The target was a bacterial protein-tyrosine-phosphatase, an enzyme that removes phosphate from tyrosine side chains.

Target sequence: MTVSTATPSGWRLLFVCQGNICRSPMAAGLASQMLPAGSYVDSAGRNPFGDGATPEAIEVMARTAGIDISGHYPKPVSQLDLLQFDYIIAIDPQIFAFLKRYCPLASARLIRWNIADPYLGGISAYARCFQEIKSHLEKFRAWLTEQSGP

Starting binder: NNPDMEVYGPEANPEARKLIEMFLKIALEELGIKVSGADEEMYEELGKKFKENPEALKKFKKFYKEVEKLKNKEIKEILLEFAKNIKKKIKEQ

Co-folded model of the target and the binder:
């Protein structure tokens, strides 16, 4: 018996940023707490690098949300089947433009955010980034709840 | 709709969703292809299989015409470019 294709009791979401070391792992971590228990949340990068989330991202998530993302390992979008996700969140407009070309059949699932890259901006930039992510997720969750009826 | 969040999901564009599902069904059921991307290799495979299958090709032409009717300009342009790449590969066979 397999359950990998189970009928969802939640949403399948993918967060994509450039490096998959700051914005998208923070977004995925927070979304995992905010969405229904049956939801599947993942993140990826256009050009991933590094060995994990940045120290600043890990610190901000632990301090402000109590969420441990220290186990995150950056991976490229090419490792994933984008059509398995209900929604694909492009963290910024450059990623949104990339995803439109990369997978046109996912175009009706793309969501465009505009969250500035906090990389090399110090812990305060990461804290602002976290608050922007949280705000977007709260609005997105409210939208999903209002729109998800049959 | 949330203007801070440009949603291209099923609830935001049901017409495009239906057309995309129709194409994916044609590719899988008629051609045996699970479409997962839009690279040169995928276009080549689709072009070859559509050329070999007149019934699937007829359905692809219907898909193309339905995309042309989409109201959402941005999604229409994306899907037209996708369809044109396939059409180009069909001609190259």

The site centred on a target loop bearing the nonpolar P104 and L105, between a helix carrying F96, K100, R101 and Y102 and a strand running from R109 to R112. The target's D81, L83, K139, F140 and W143 extended this surface.

Nothing here was measured: all structures and all effects on binding were computed. Each mutant was compared with the current lead, initially the starting binder, and all swaps were in the binder.

## Mutant 1: N1Q+K91E

Neither N1, at the binder's tip, nor K91, in its helix 4, had a steady contact with the target. The mutant's predicted affinity stayed about level with the current lead. Neither new side chain settled against the target, which probably explained why even a charge reversal mattered little.

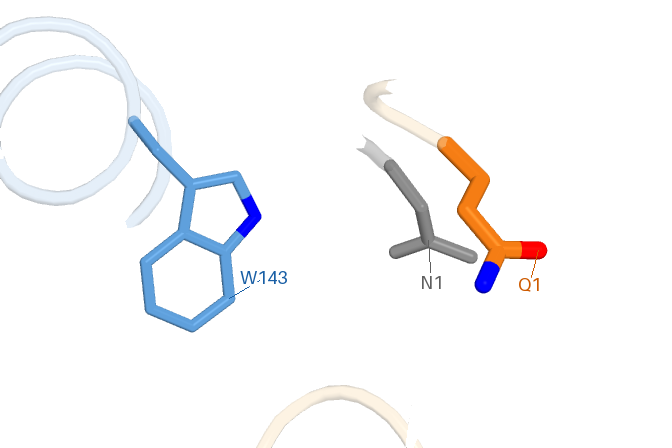
N1Q is shown with target W143, with the old side chain gray, the new one orange and the target blue. The close-ups each come from a single predicted structure, whose polar contacts are dashed; the text follows the consensus of the predictions, so the two can differ.

## Mutant 2: E6L+E21S

The binder's E6, in strand 1, and E21, in helix 1, had formed salt bridges with target R112 and R109, respectively. In silico, affinity was on par with the current lead. Neither replacement kept a steady contact, suggesting that these bridges contributed little in the starting pose. Exposed ion pairs often gain little over interacting with water.

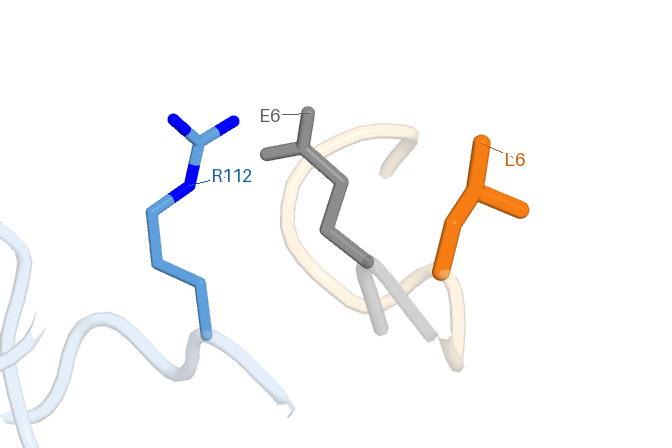
E6L is shown with target R112.

## Mutant 3: I78Y+F82Y

In binder helix 4, I78 had rested against target K100, P104 and S107, and F82 against target P104 and L105. Introducing both tyrosines was predicted to lower binding. The complex could not be placed reliably. Extra bulk and hydroxyl groups may have suited this largely nonpolar patch poorly, though neither swap was tested alone.

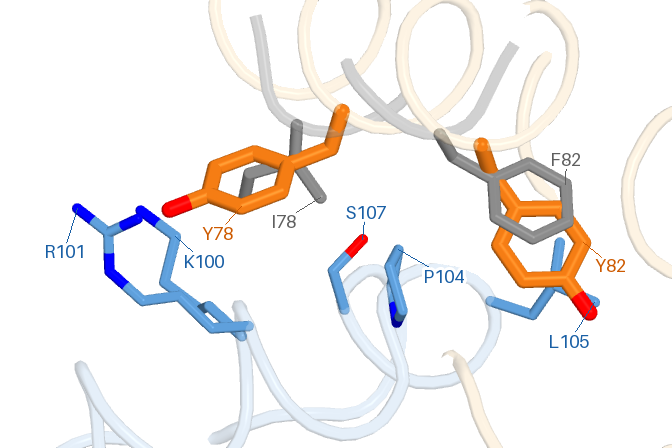
I78Y+F82Y is shown with target K100, R101, P104, L105 and S107.

## Mutant 4: E11M+E74R

Binder loop residue E11 had hydrogen-bonded to target Y87 and touched W143 and Q147. The binder's E74, in helix 4, had met target F96 and paired with K100. Following the swaps, the target was expected to be bound worse than by the current lead. No dependable pose emerged, but replacing an acid with arginine beside a lysine plausibly turned attraction into repulsion.

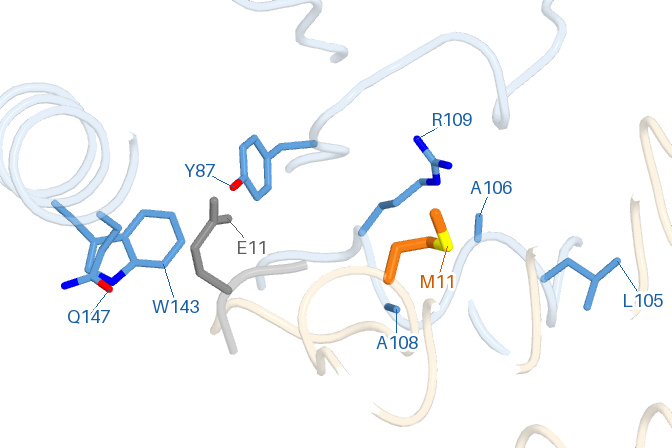
E11M is laid onto the earlier pose, with target Y87, R109, W143 and Q147.

## Mutant 5: V7F+E11M

Binder V7, in strand 1, had only grazed target L110 and I111, while E11 had lain against target Y87, W143 and Q147. Modelled affinity remained near that of the current lead. The new F7 reached target I111, F140 and W143, and M11 lay against target A108 and R109, with a backbone hydrogen bond to A108. Gains and losses may have cancelled. Tolerance of E11M here made E74R the likelier liability in the previous mutant.

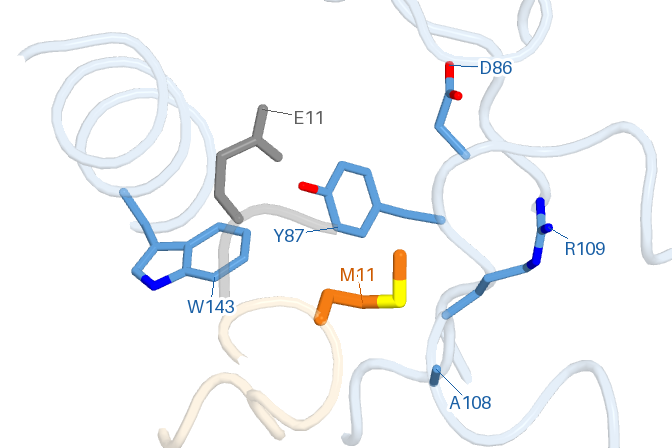
E11M is shown with target Y87, A108, R109 and W143, the old binder laid onto the new pose.

## Mutant 6: F23W+L79Q

F23, in binder helix 1, had leaned on target L105, and L79, in helix 4, had brushed target P104, L105 and S107. Computed affinity declined sharply relative to the current lead. The binding arrangement was uncertain. A larger ring and a polar amide might have disturbed packing around the target loop or within the binder itself.

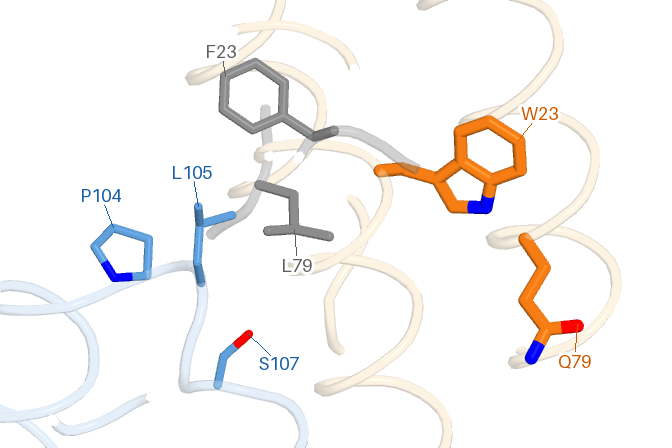
F23W+L79Q is laid onto the earlier pose, with target P104, L105 and S107.

## Mutant 7: E21H+L24V

Along binder helix 1, E21 had paired with target R109, and L24 had contacted target L83 and L105. Introducing these swaps left predicted binding essentially intact. H21 and V24 only skimmed the same partners, so neither the salt bridge nor leucine's full reach seemed essential.

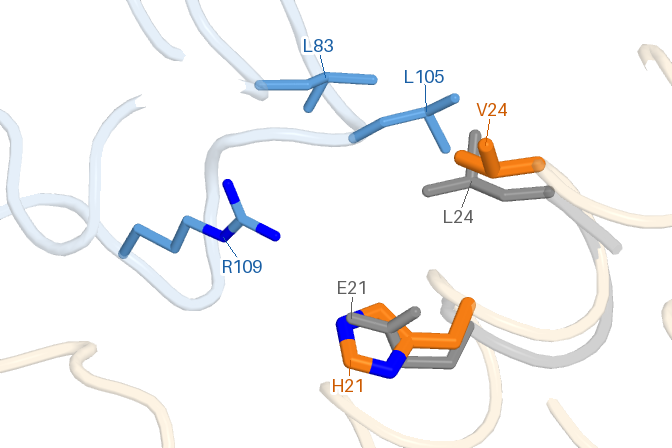
E21H+L24V is shown with target L83, L105 and R109.

## Mutant 8: N2P+K87E

Binder N2, in the opening loop, and K87, in helix 4, had made no lasting target contact. After the swaps, the target was predicted to be bound about as well as by the current lead. P2 and E87 made none either, so the stiffer backbone and reversed charge probably had little bearing on the interface.

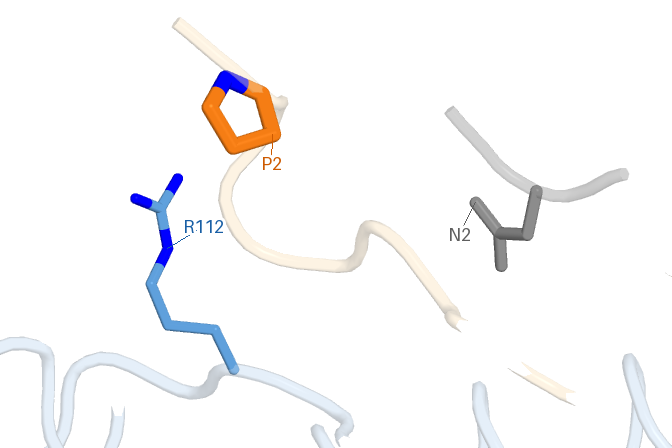
N2P is shown with target R112, the old binder laid onto the new pose.

## Mutant 9: V7S+E11I

Binder V7 had lightly touched target L110 and I111, and E11 had engaged target Y87, W143 and Q147. Predicted affinity held roughly level with the current lead. S7 grazed target R112, while I11 met target F96 and L110 and formed a backbone hydrogen bond with L110. The bridge from binder E6 to target R112 disappeared, suggesting an exchange of contacts of similar worth.

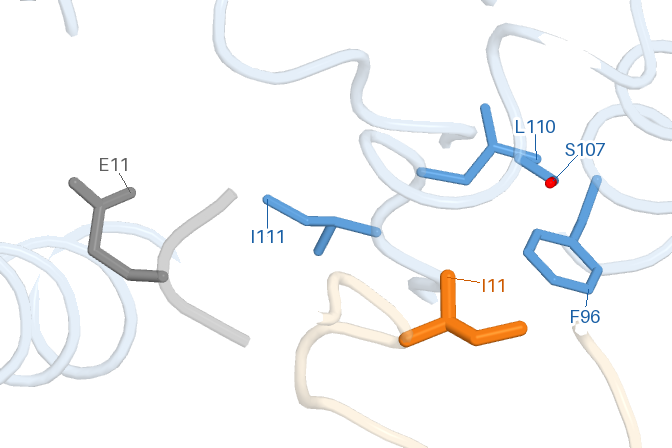
E11I is shown with target F96, S107, L110 and I111, the old binder laid onto the new pose.

## Mutant 10: Y8F+I20V

Y8, in binder strand 1, had lacked a steady partner, whereas I20, in helix 1, had sat against target L105. In silico, affinity was comparable to the current lead's. F8 brushed target L110 and I111, and V20 still reached target L105, so these small trims apparently preserved the packing.

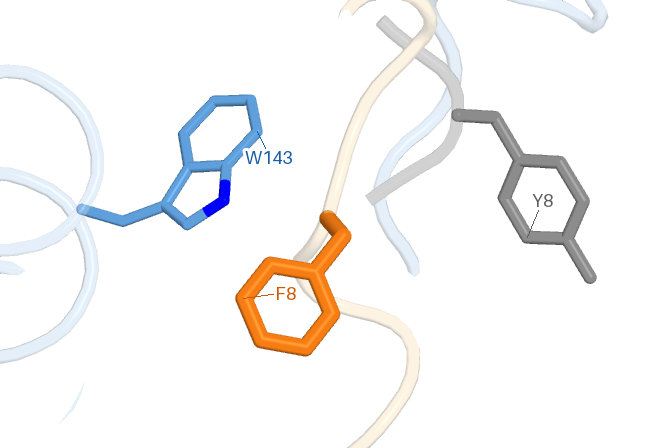
Y8F is shown with target W143, the old binder laid onto the new pose.

## Mutant 11: I20L+L79M

Binder I20 had contacted target L105, and L79 had lain at the fringe of target P104, L105 and S107. Introducing the pair lowered modelled binding. There was no trustworthy pose to explain the result. Since both swaps kept nonpolar character, side-chain shape may have mattered here.

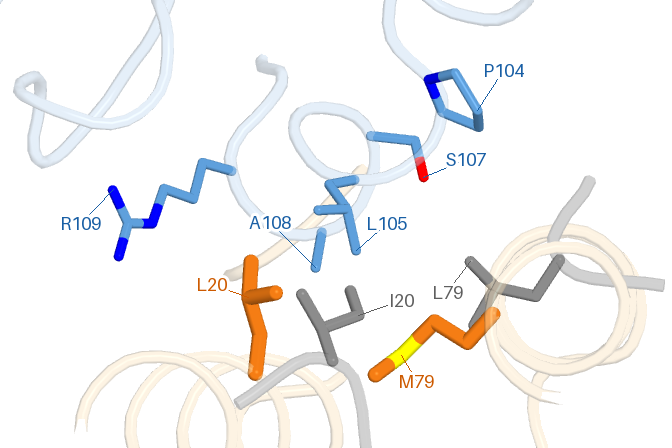
I20L+L79M is shown with target P104, L105, S107, A108 and R109.

## Mutant 12: N1Q+G9D

Binder N1 had no steady partner, and G9, in the loop after strand 1, had just reached target A108. Following the swaps, the target was predicted to be bound far better, and this mutant became the current lead, carrying both forward.

D9 lay against target R109 and formed a salt bridge with it, while Q1 stayed free. The pose shifted: binder E6, Y8 and E11 gained packing against target F96, K100 and S107, respectively, while binder L24 left target L83 and binder I78 left target S107. N1Q had appeared in mutant 1 without benefit, making G9D the likelier cause, perhaps through both its charge and the loss of glycine's flexibility.

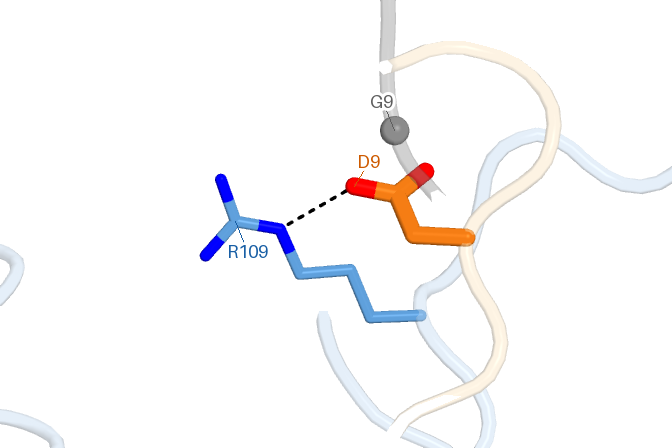
G9D is shown with target R109, the old binder laid onto the new pose.

## Mutant 13: E6R+E77K

In the current lead, binder E6 had touched target F96 and held R112 through a salt bridge and backbone hydrogen bond. E77, in binder helix 4, had paired with target R101. Computed affinity fell far below the current lead's. No reliable pose was found. Both reversals put positive charge where target arginines had been paired, making repulsion a likely cause.

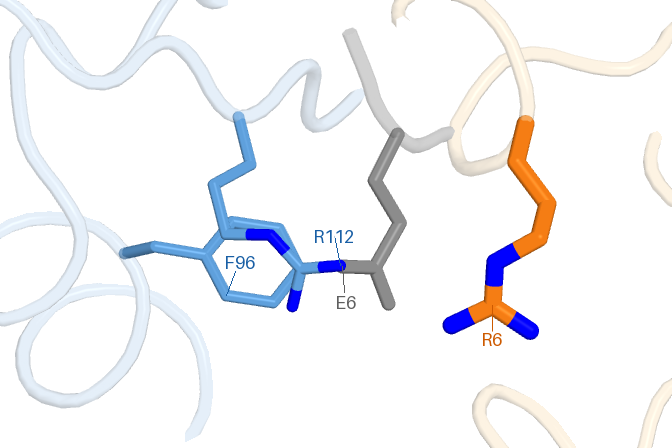
E6R is shown with target F96 and R112.

## Mutant 14: D39E+E77D

Binder loop residue D39 had grazed target Y102, and E77 had bridged to target R101. In silico, affinity declined relative to the current lead. E39 gained a hydrogen bond and packing with target Y102, binder A38 also settled against that ring, and binder P3's backbone bonded to target R112. However, the shorter D77 scarcely reached target R101, a loss that may have outweighed those additions.

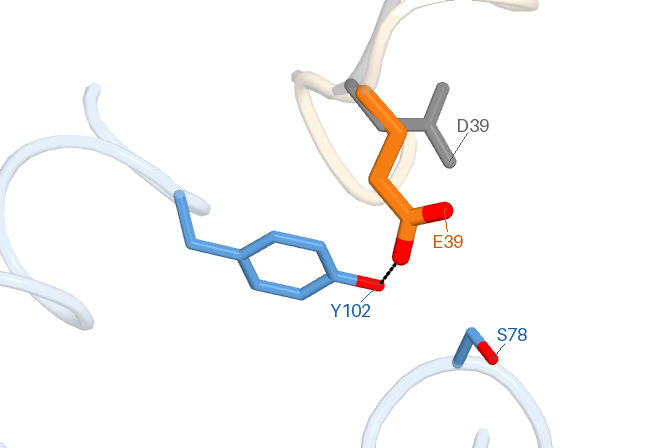
D39E is shown with target S78 and Y102.

## Mutant 15: V7M+L79I

Binder V7 had nestled against target I111 and W143, and L79 against target P104. Introducing these swaps was predicted to lower binding greatly. M7 kept valine's partners and added target F140, but I79 only brushed target L105. Salt bridges vanished between binder D9 and target R109, and from binder E77 and E81 to target R101. Altered nonpolar shapes may thus have displaced charged pairs elsewhere.

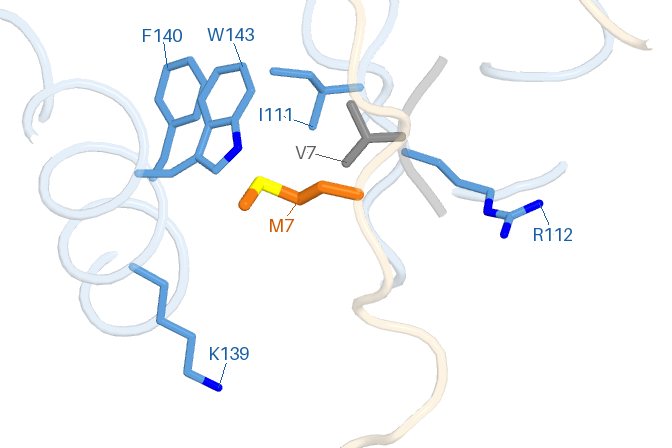
V7M is shown with target I111, F140 and W143, the old binder laid onto the new pose.

## Mutant 16: D9S+L24Y

Binder D9 had paired with target R109, and L24 had touched target L105. After the swaps, the target was expected to be bound about as well as by the current lead. S9 stayed against target R109 without a salt bridge. Y24 contacted target L83 and L105 and hydrogen-bonded to the L105 backbone. Either tyrosine compensated for the lost bridge, or the charge at binder position 9 was dispensable.

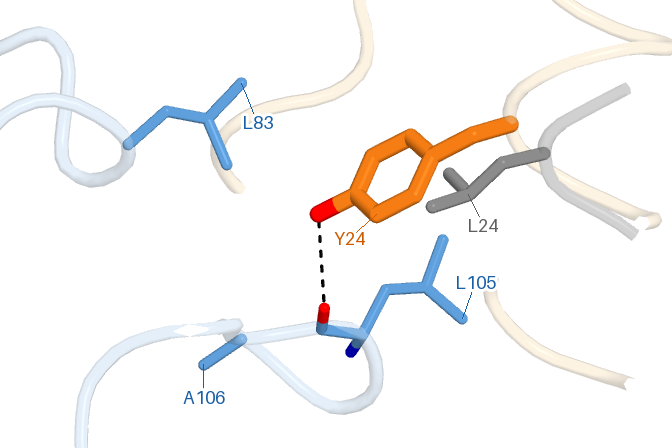
L24Y is shown with target L83, L105 and A106.

## Mutant 17: L24R+K73E

Binder L24 had rested on target L105, while K73, in helix 4, had no steady target contact. Predicted affinity rose above the current lead's, and both swaps were carried forward. R24 kept the packing and hydrogen-bonded to the backbone of target L105, a role suited to its long stem and polar tip. Yet Y24 had bonded similarly without a net gain. E73 found no partner but might have complemented the site's positive charge, so the credit remained unresolved.

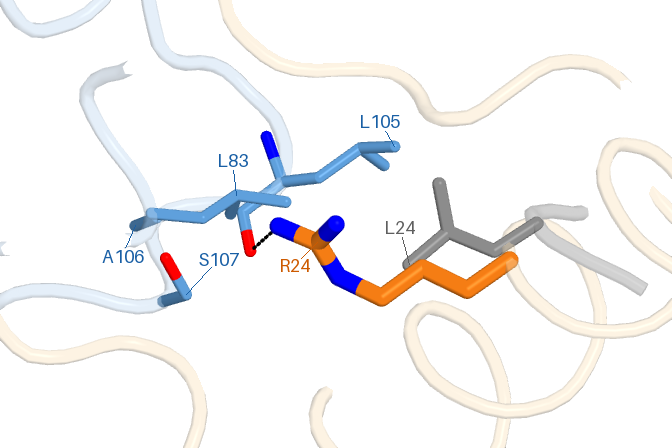
L24R is shown with target L83, L105, A106 and S107.

## Mutant 18: Y8F+L79A

Binder Y8 had lain against target F96, K100 and L110, with a backbone hydrogen bond to L110, and binder L79 had touched target P104. Modelled affinity declined relative to the current lead. F8 retained tyrosine's contacts, but A79 lost touch with the target, and binder R24 and V35 no longer packed against target L105. Shortening the leucine was the likelier cause, perhaps by loosening the surface around that loop.

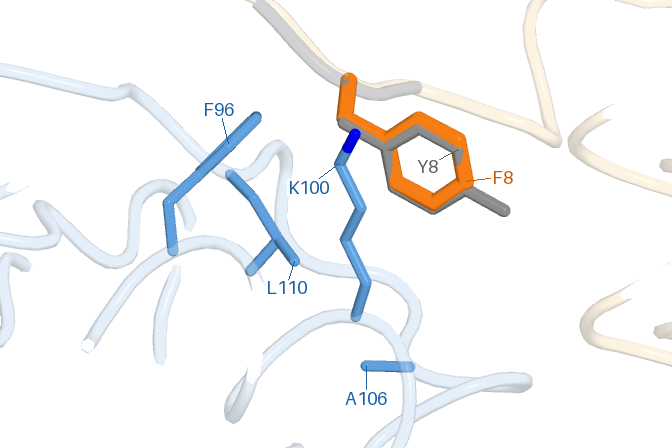
Y8F is shown with target F96, K100, A106 and L110.

## The design and its interface

The best design was mutant 17, which carried N1Q+G9D+L24R+K73E and was predicted to bind far better than the starting binder, with a confidently modelled interface.

Final binder: QNPDMEVYDPEANPEARKLIEMFRKIALEELGIKVSGADEEMYEELGKKFKENPEALKKFKKFYKEVEKLKNEEIKEILLEFAKNIKKKIKEQ

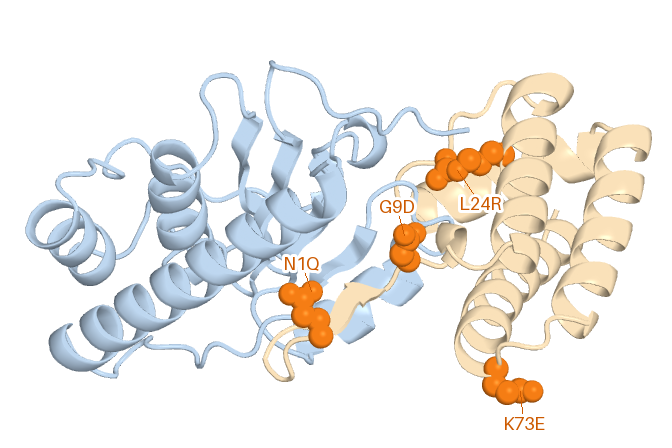
The final complex is shown with the target pale blue, the binder pale orange and side chains differing from the start as orange spheres.

The predictions favored a closely fitted nonpolar surface around target P104 and L105, supplied by binder I20, F23, V35, I78, L79 and F82. Beside it, binder position 24 accepted several side chains, with the best design using arginine to reach the target backbone. Along the target strand, the favored pose paired the backbones of binder E6 and Y8 with target R112 and L110. It placed an aromatic ring at binder position 8 against target F96 and K100, and the nonpolar binder M5 and V7 against target I111 and W143.

The predictions also favored acids facing the site's basic residues: binder D4, E6, D9 and E74 opposite target K139, R112, R109 and K100, respectively, and binder E77 and E81 opposite target R101. Not every bridge appeared necessary, but glutamate's reach seemed useful at position 77.

The changes to avoid, all inferred from paired swaps, were positive charges at binder positions 6, 74 and 77, tyrosines at 78 and 82 together, and replacement of L79, since every mutant that altered it lost predicted affinity. Added contacts alone were a poor guide: the predictions favored keeping the fit around the target loop together with the charge pairing beside it.